Designing a minibinder against GlcG protein

The target is GlcG protein, with this sequence: MQTKAILSQADVIQVLDAAQQEADSNGWAVTVAVTDDGGHLLALRRLDGAAPFSADVATHKARSAALGRKETQVFEEMINGGRTAFVTAPLQGLLSGGVPITLDGYVIGAIGISGVKPDQDVQVAKAGVAAITG

The starting binder is: SEFTLETLQAVLDAAEEAFDNGEADKLEQIVADEFPGQPRVQFYALAKIFDEFADKYQEYVKSQ

In silico complex, binder last:
């Protein structure tokens, strides 16, 4: 048996607050989703002005980062490079804006961002992760 | 149609035109027309539209 950290609700709130602060400081309306390492939703925060569909997209980006153990930008780059079969994988949200939360070499959860441009989604995601991982 | 980089680009071009014409309510239909019966592909294409055209969506919302 191996052990790894589990995100607490307090950790999730810190992630959400830091991501929202980054988005607010840039005037960006986003949805922020945080999942556990199994890709199950722990919290969702849709900022005013974010498209309703961004709630679904952010959730799927977070799930795909958690289960894929990679930033979802990696998967989008593979699709853009011609590996279009990934679009039909059983993971949705293979688009930039999903970032795994990694501690001591283990993925312990993930964050997903939708509502702004891909690089901006990733910037918000990384601000959220940095709140609890440094 | 089959999902390819070309059919995705065709959908993105149609979506951009729809935004520019104030017709963002047609985006789901545009995606469904190109990729009938392919819900995973439809989700990906629609999500890609919103990621690529986030600024145009904000302008559309303001105009409502």
């Amino acid at each position: 048996m191996q052990t790894k950290a589990i995100l607490s609700q307090a950790d999730v709130i810190q992630v959400l607050d830091a991501a929202q602060q980054e988005a607010d400081s840039n005037g960006w309306a986003v949805t922020v989703a945080v999942t556990d390492d199994g890709g199950h939703l722990l919290a969702l925060r849709r900022l005013d002005g974010a498209a309703p569909f961004s709630a679904d997209v952010a959730t799927h980006k977070a799930r795909s980062a958690a289960l894929g153990r990679k930033e979802t930008q990696v998967f989008e780059e593979m699709i853009n490079g011609g590996r279009t079969a990934f679009v039909t994988a059983p993971l949705q949200g293979l688009l930039s804006g999903g970032v795994p939360i990694t501690l001591d070499g283990y993925v312990i959860g993930a964050i997903g961002i939708s509502g702004v441009k891909p690089d901006q989604d990733v910037q918000v995601a990384k601000a959220g992760v940095a709140a609890i991982t440094g | 149609s089959e999902f390819t980089l070309e059919t995705l680009q065709a959908v993105l071009d149609a979506a951009e035109e729809a935004f520019d014409n104030g017709e963002a309510d047609k985006l789901e239909q545009i995606v469904a027309d190109e990729f009938p019966g392919q819900p995973r592909v439809q989700f990906y294409a629609l999500a890609k539209i919103f990621d690529e055209f986030a600024d145009k969506y904000q302008e559309y919302v303001k105009s409502q």

All structures and effects on binding described here are computed predictions, not experimental measurements.

1. The first swap is R40I, in the binder's helix 3. R40 rests against target T88 and P90 and hydrogen-bonds to the backbone of A89. The swap is predicted to weaken binding, so the starting design remains the template for the next variant. Of those contacts, I40 keeps only T88. Its side chain cannot donate a hydrogen bond, which probably matters beside the exposed backbone of a target loop.

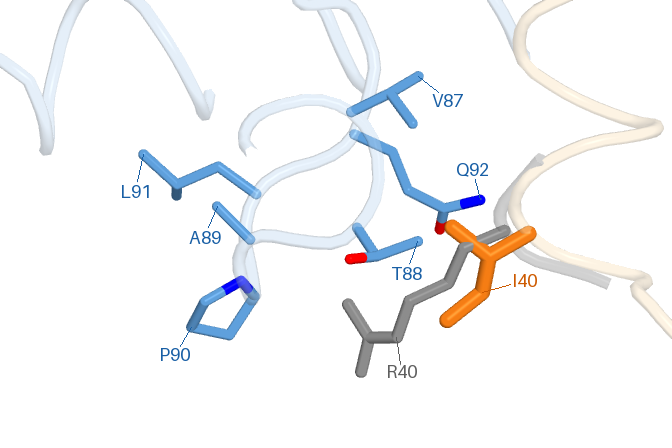
R40I beside target T88, A89 and P90, with the old side chain gray, the new one orange and target residues blue. Only one of the repeated predictions is pictured each time, with dashes for its possible hydrogen bonds; the description keeps to bonds found in a majority of the models.

2. R40K replaces the same arginine, with its contacts to target T88, A89 and P90. Predicted binding is essentially unchanged, and the template stays. K40 gives up P90 but touches T88 and hydrogen-bonds to the backbones of T88 and A89. This suggests that a long hydrogen-bond donor matters more here than contact with the proline.

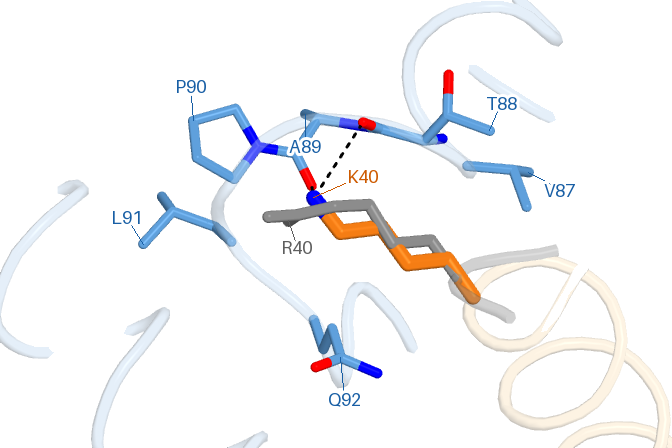
R40K beside target T88, A89 and P90.

3. D51N alters a helix 3 aspartate that forms a salt bridge with target K61, touches P118 and lies near the like-charged D121. The result is a predicted loss. N51 retains P118 and hydrogen-bonds to K61. Removing the charge should ease repulsion from D121, but the salt bridge appears to be worth more than that relief.

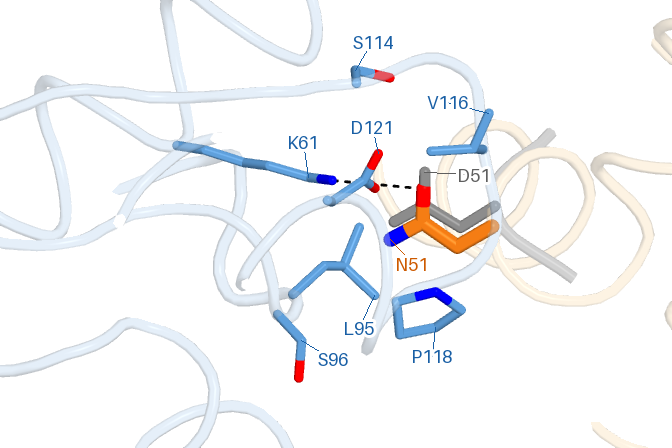
D51N with target K61, P118 and D121.

4. F43Y/Y44M changes two neighbors in helix 3. F43 nestles among target F53, D56, V57, H60 and Q92, while Y44 lies against I79, V87 and L95. The pair is computed to be strongly unfavorable. Y43 hydrogen-bonds to D56 but loses V57, and M44 gives up I79 while reaching Q92 and L94. The new hydrogen bonds evidently do not make up for the altered packing, though the blame cannot be divided between the swaps.

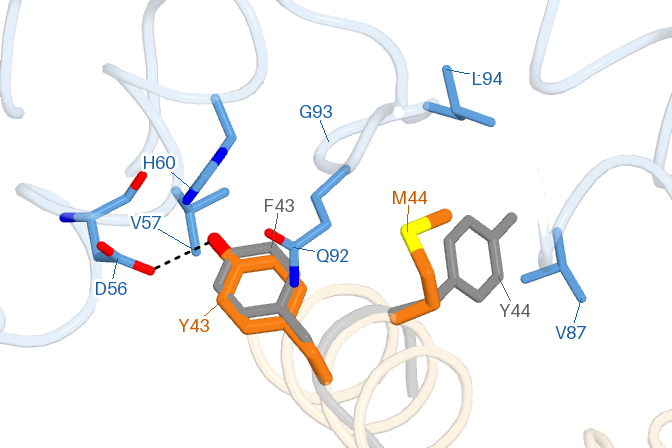
F43Y/Y44M among target D56, V57, H60, V87, Q92 and L94.

5. F43L changes only the phenylalanine held by target F53, D56, V57, H60 and Q92. It is predicted to weaken binding greatly. L43 merely grazes Q92, and binder A47 loses its contact with target V57. Leucine is hydrophobic too, but it probably lacks the reach and the broad, flat face needed to fill this site.

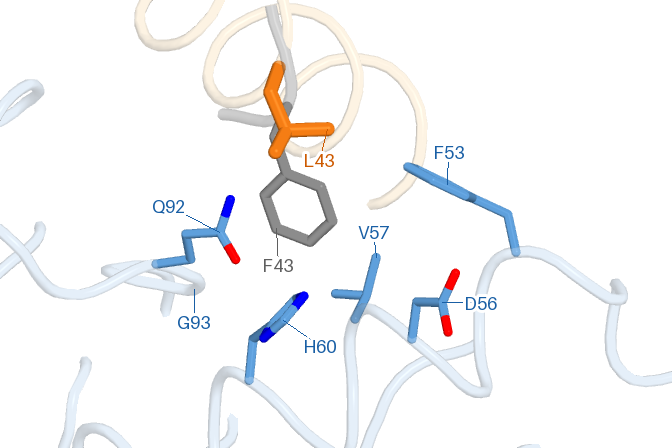
L43 replacing F43 near target F53, D56, V57, H60 and Q92.

6. Y57F removes the hydroxyl from a helix 4 tyrosine that leans on target A51. The swap is computed to be unfavorable. F57 makes no lasting contact with the target, although binder A47 and F50 pick up new ones. The hydroxyl may help position the ring, but the tyrosine shows no hydrogen bond to the target that would explain this.

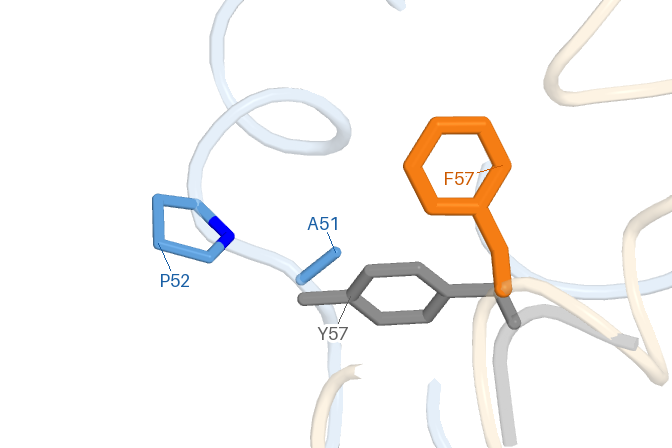
Y57F near target A51 and P52.

7. R40K/A54P pairs the earlier lysine swap, at the arginine touching target T88, A89 and P90, with a change to helix 4's A54, which contacts target V116. This brings a predicted gain, and the variant becomes the template. K40 behaves as before, and P54 touches both V116 and K117. Since R40K alone was neutral, the proline is the likelier source. Its ring offers more nonpolar surface and may stiffen the start of the helix, where proline is usually well tolerated.

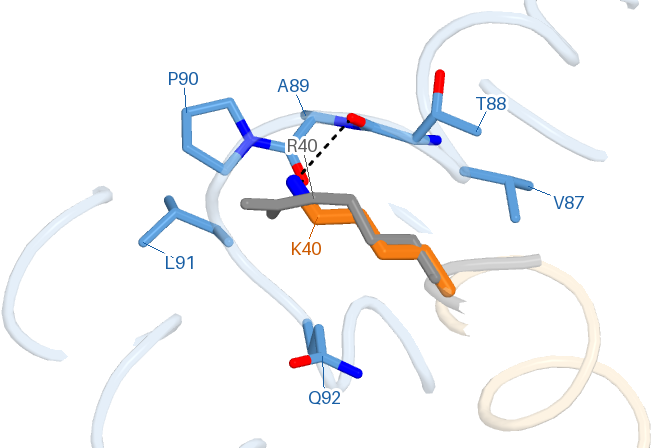
The R40K swap of this variant, with target T88, A89 and P90.

8. F19Y adds a hydroxyl to a helix 1 residue that has no persistent contact with the target. It is predicted to strengthen binding and joins K40 and P54 in the template. Y19 also stays off the target, so contacts do not explain the gain. An effect on the binder's own fold or surface is possible.

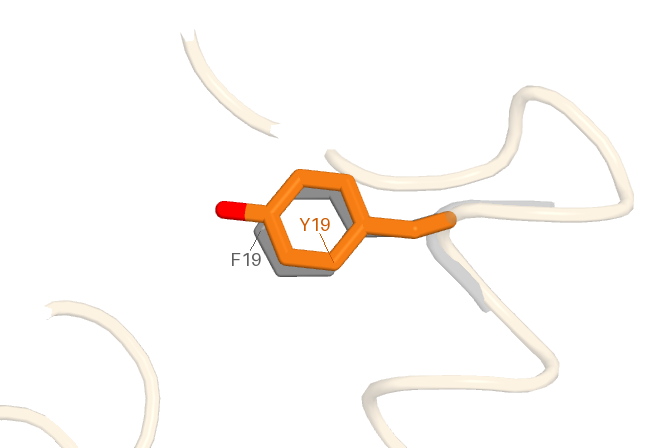
F19Y, with no target residue close enough to be drawn.

9. F43I/Y57L replaces both the ring among target F53, D56, V57, H60 and Q92 and the ring against target A51. A large predicted loss follows. I43 only brushes Q92, while L57 still reaches A51. Binder F50 loses target A51, and binder D51 loses target P118. The vacated site at position 43 recalls F43L and is a plausible cause, but this variant cannot separate the two swaps.

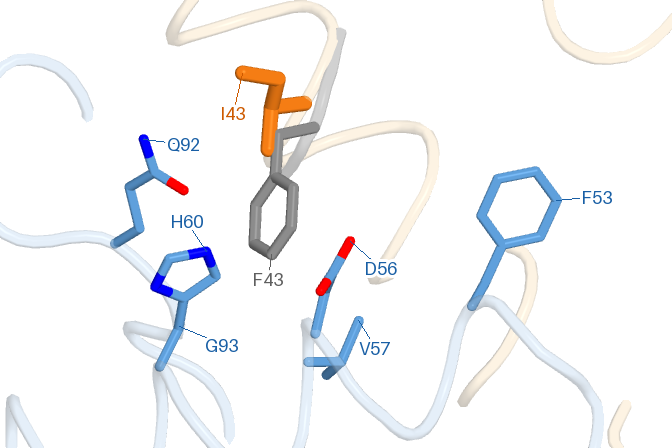
The F43I swap, with target F53, D56, V57, H60 and Q92.

10. K40M/A47W changes the lysine that hydrogen-bonds to the backbone of target T88 and A89, along with a helix 3 alanine that touches target V57. The combination is predicted to weaken binding severely. The binder can no longer be placed reliably on the target, so no new contacts can be assigned. Methionine lacks lysine's donor group, and tryptophan may be too bulky for the alanine's space. Either or both could be responsible.

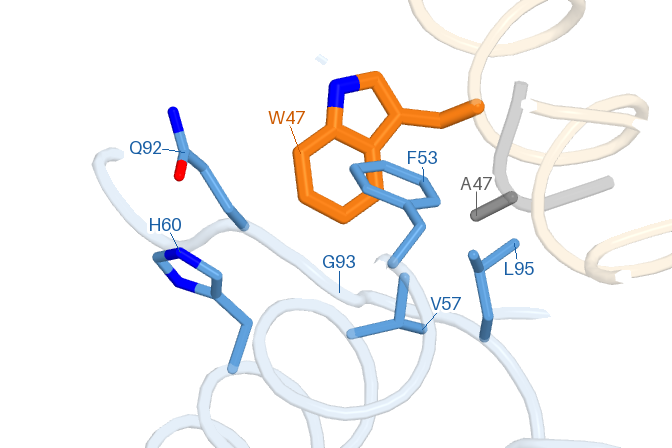
The A47W swap in an uncertain placement near target F53, V57 and L95.

11. V41A/A47Q involves two helix 3 residues: V41, which in the template only skims target V87 and T88, and A47, which meets target V57. This variant is computed to be highly unfavorable. A41 stays marginal, and Q47 contacts F53 and L95 instead of V57. Binder F43 also loses target D56 and V57. The longer glutamine may be crowding the phenylalanine out of position, though V41A could contribute as well.

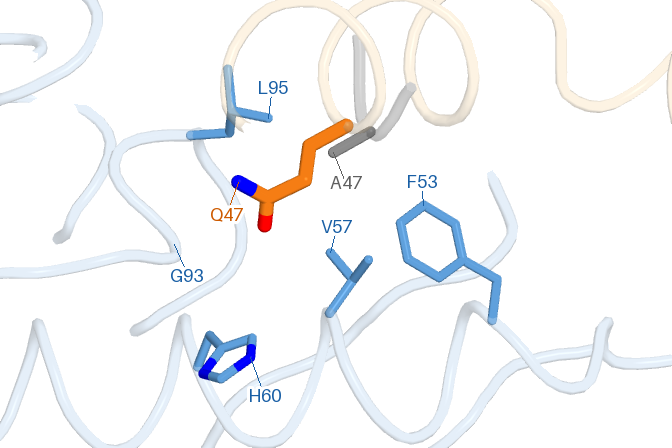
The A47Q swap, with target F53, V57 and L95.

12. F43T/L46A shrinks two helix 3 side chains that both touch target F53, with F43 also contacting D56, V57, H60 and Q92. The predicted loss is large. T43 hardly reaches Q92 and A46 hardly reaches F53, while binder A47 parts from target V57. Together the swaps probably strip too much nonpolar surface from this patch, and the share due to L46A is unknown.

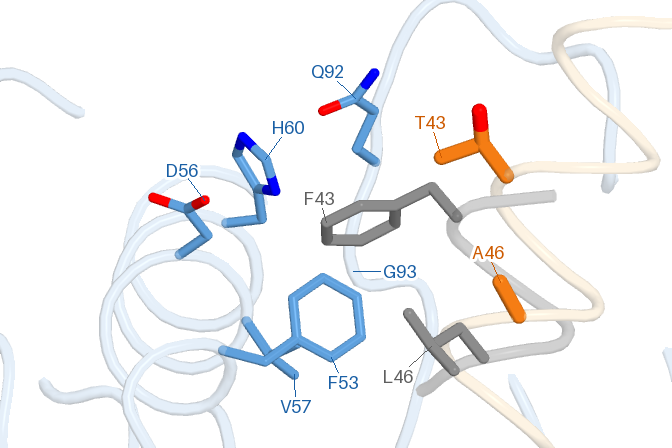
F43T/L46A near target F53, D56, V57, H60 and Q92.

13. Y44D/Y57Q exchanges two tyrosines for smaller polar residues. Y44 covers target I79, V87 and L95, and Y57 touches target A51. The pair is predicted to weaken binding sharply. D44 trades its hydrophobic contacts for hydrogen bonds to the backbone of G93 and L94, and Q57 makes only a glancing contact with G115. The salt bridge from binder D51 to target K61 disappears too. A carboxylate seems a poor match for so nonpolar a patch, but neither swap is isolated here.

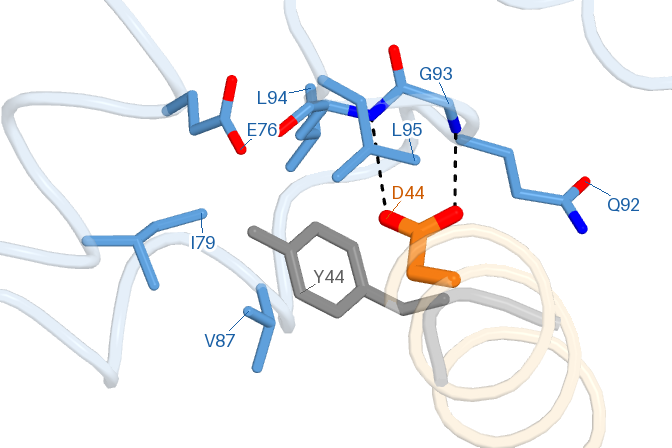
The Y44D swap, with target I79, V87, G93, L94 and L95.

14. Y57L now appears alone, replacing the tyrosine against target A51. It gives a large predicted loss. L57 still touches A51, and binder V61 gains target G49 and A51, but binder Q58 loses its hydrogen bond to the backbone of G49. Touching A51 is therefore not sufficient. Since phenylalanine also fell short, the whole tyrosine side chain may help seat helix 4.

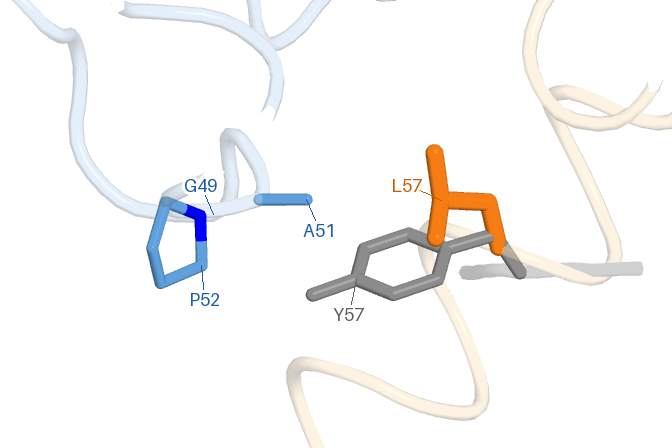
Y57L near target G49, A51 and P52.

15. L5E puts a charge in helix 1, where L5 lies against target N80 and T84. The swap is computed to be unfavorable. E5 forms no stable contact with the target. Although N80 and T84 are polar, leucine can cover their carbon atoms, whereas glutamate finds no charged partner and probably prefers water.

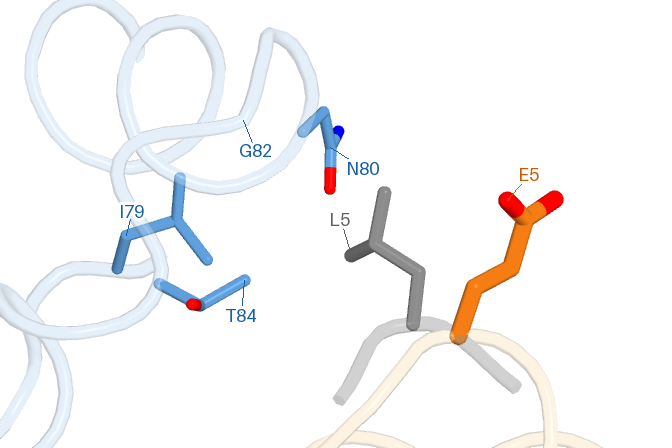
L5E near target N80 and T84.

16. F50M replaces a helix 3 ring that contacts target A51 and F53. It is predicted to weaken binding, and the template is retained. M50 keeps F53 and reaches S54 and V57 but leaves A51. Binder D51 loses its salt bridge to target K61, and binder Q58 its hydrogen bond to target G49. The flexible methionine may hold the binder in position less well than the rigid ring.

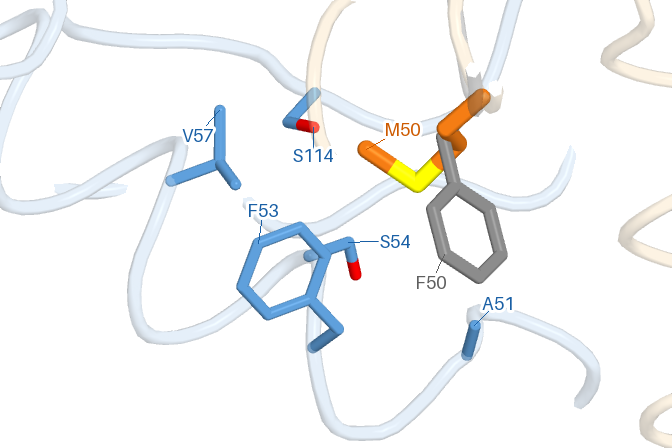
F50M with target A51, F53, S54 and V57.

The best design overall is variant 8, which carries F19Y/R40K/A54P. It is predicted to bind far better than the starting design, and its interface is modelled with confidence. Its sequence is: SEFTLETLQAVLDAAEEAYDNGEADKLEQIVADEFPGQPKVQFYALAKIFDEFPDKYQEYVKSQ

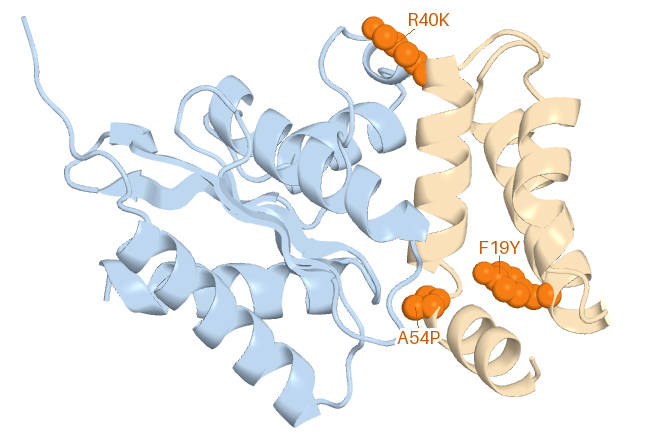
The whole final complex, with the target pale blue, the binder pale orange and the side chains that differ from the start shown as orange spheres.

Against GlcG, the predictions favor a binder whose helix 3 carries most of the interface. Position 43 calls for phenylalanine in the site formed by target F53, D56, V57, H60 and Q92, and every variant that changes it shows a large predicted loss. Binder F50 is preferred to methionine against target A51 and F53. Tyrosine at 44 over target I79, V87 and L95, leucine at 46 against target F53, and a small alanine at 47 against target V57 also look worth keeping, though they were changed only in pairs.

Around these nonpolar contacts, the predictions favor lysine or arginine at binder position 40 to hydrogen-bond with the target backbone near A89, and aspartate at 51 to pair with target K61. Binder K48 forms a salt bridge with target E76 but was never varied. In helix 4, they favor proline at 54 beside target V116 and K117, and tyrosine at 57 beside target A51. In helix 1, they favor leucine at 5 against target N80 and T84, and tyrosine at 19, away from the interface.

The changes to avoid, by these predictions, are smaller or nonaromatic residues in place of the interface rings, loss of the donor at 40 or the charge at 51, glutamate at 5 and, more tentatively, added bulk at 47.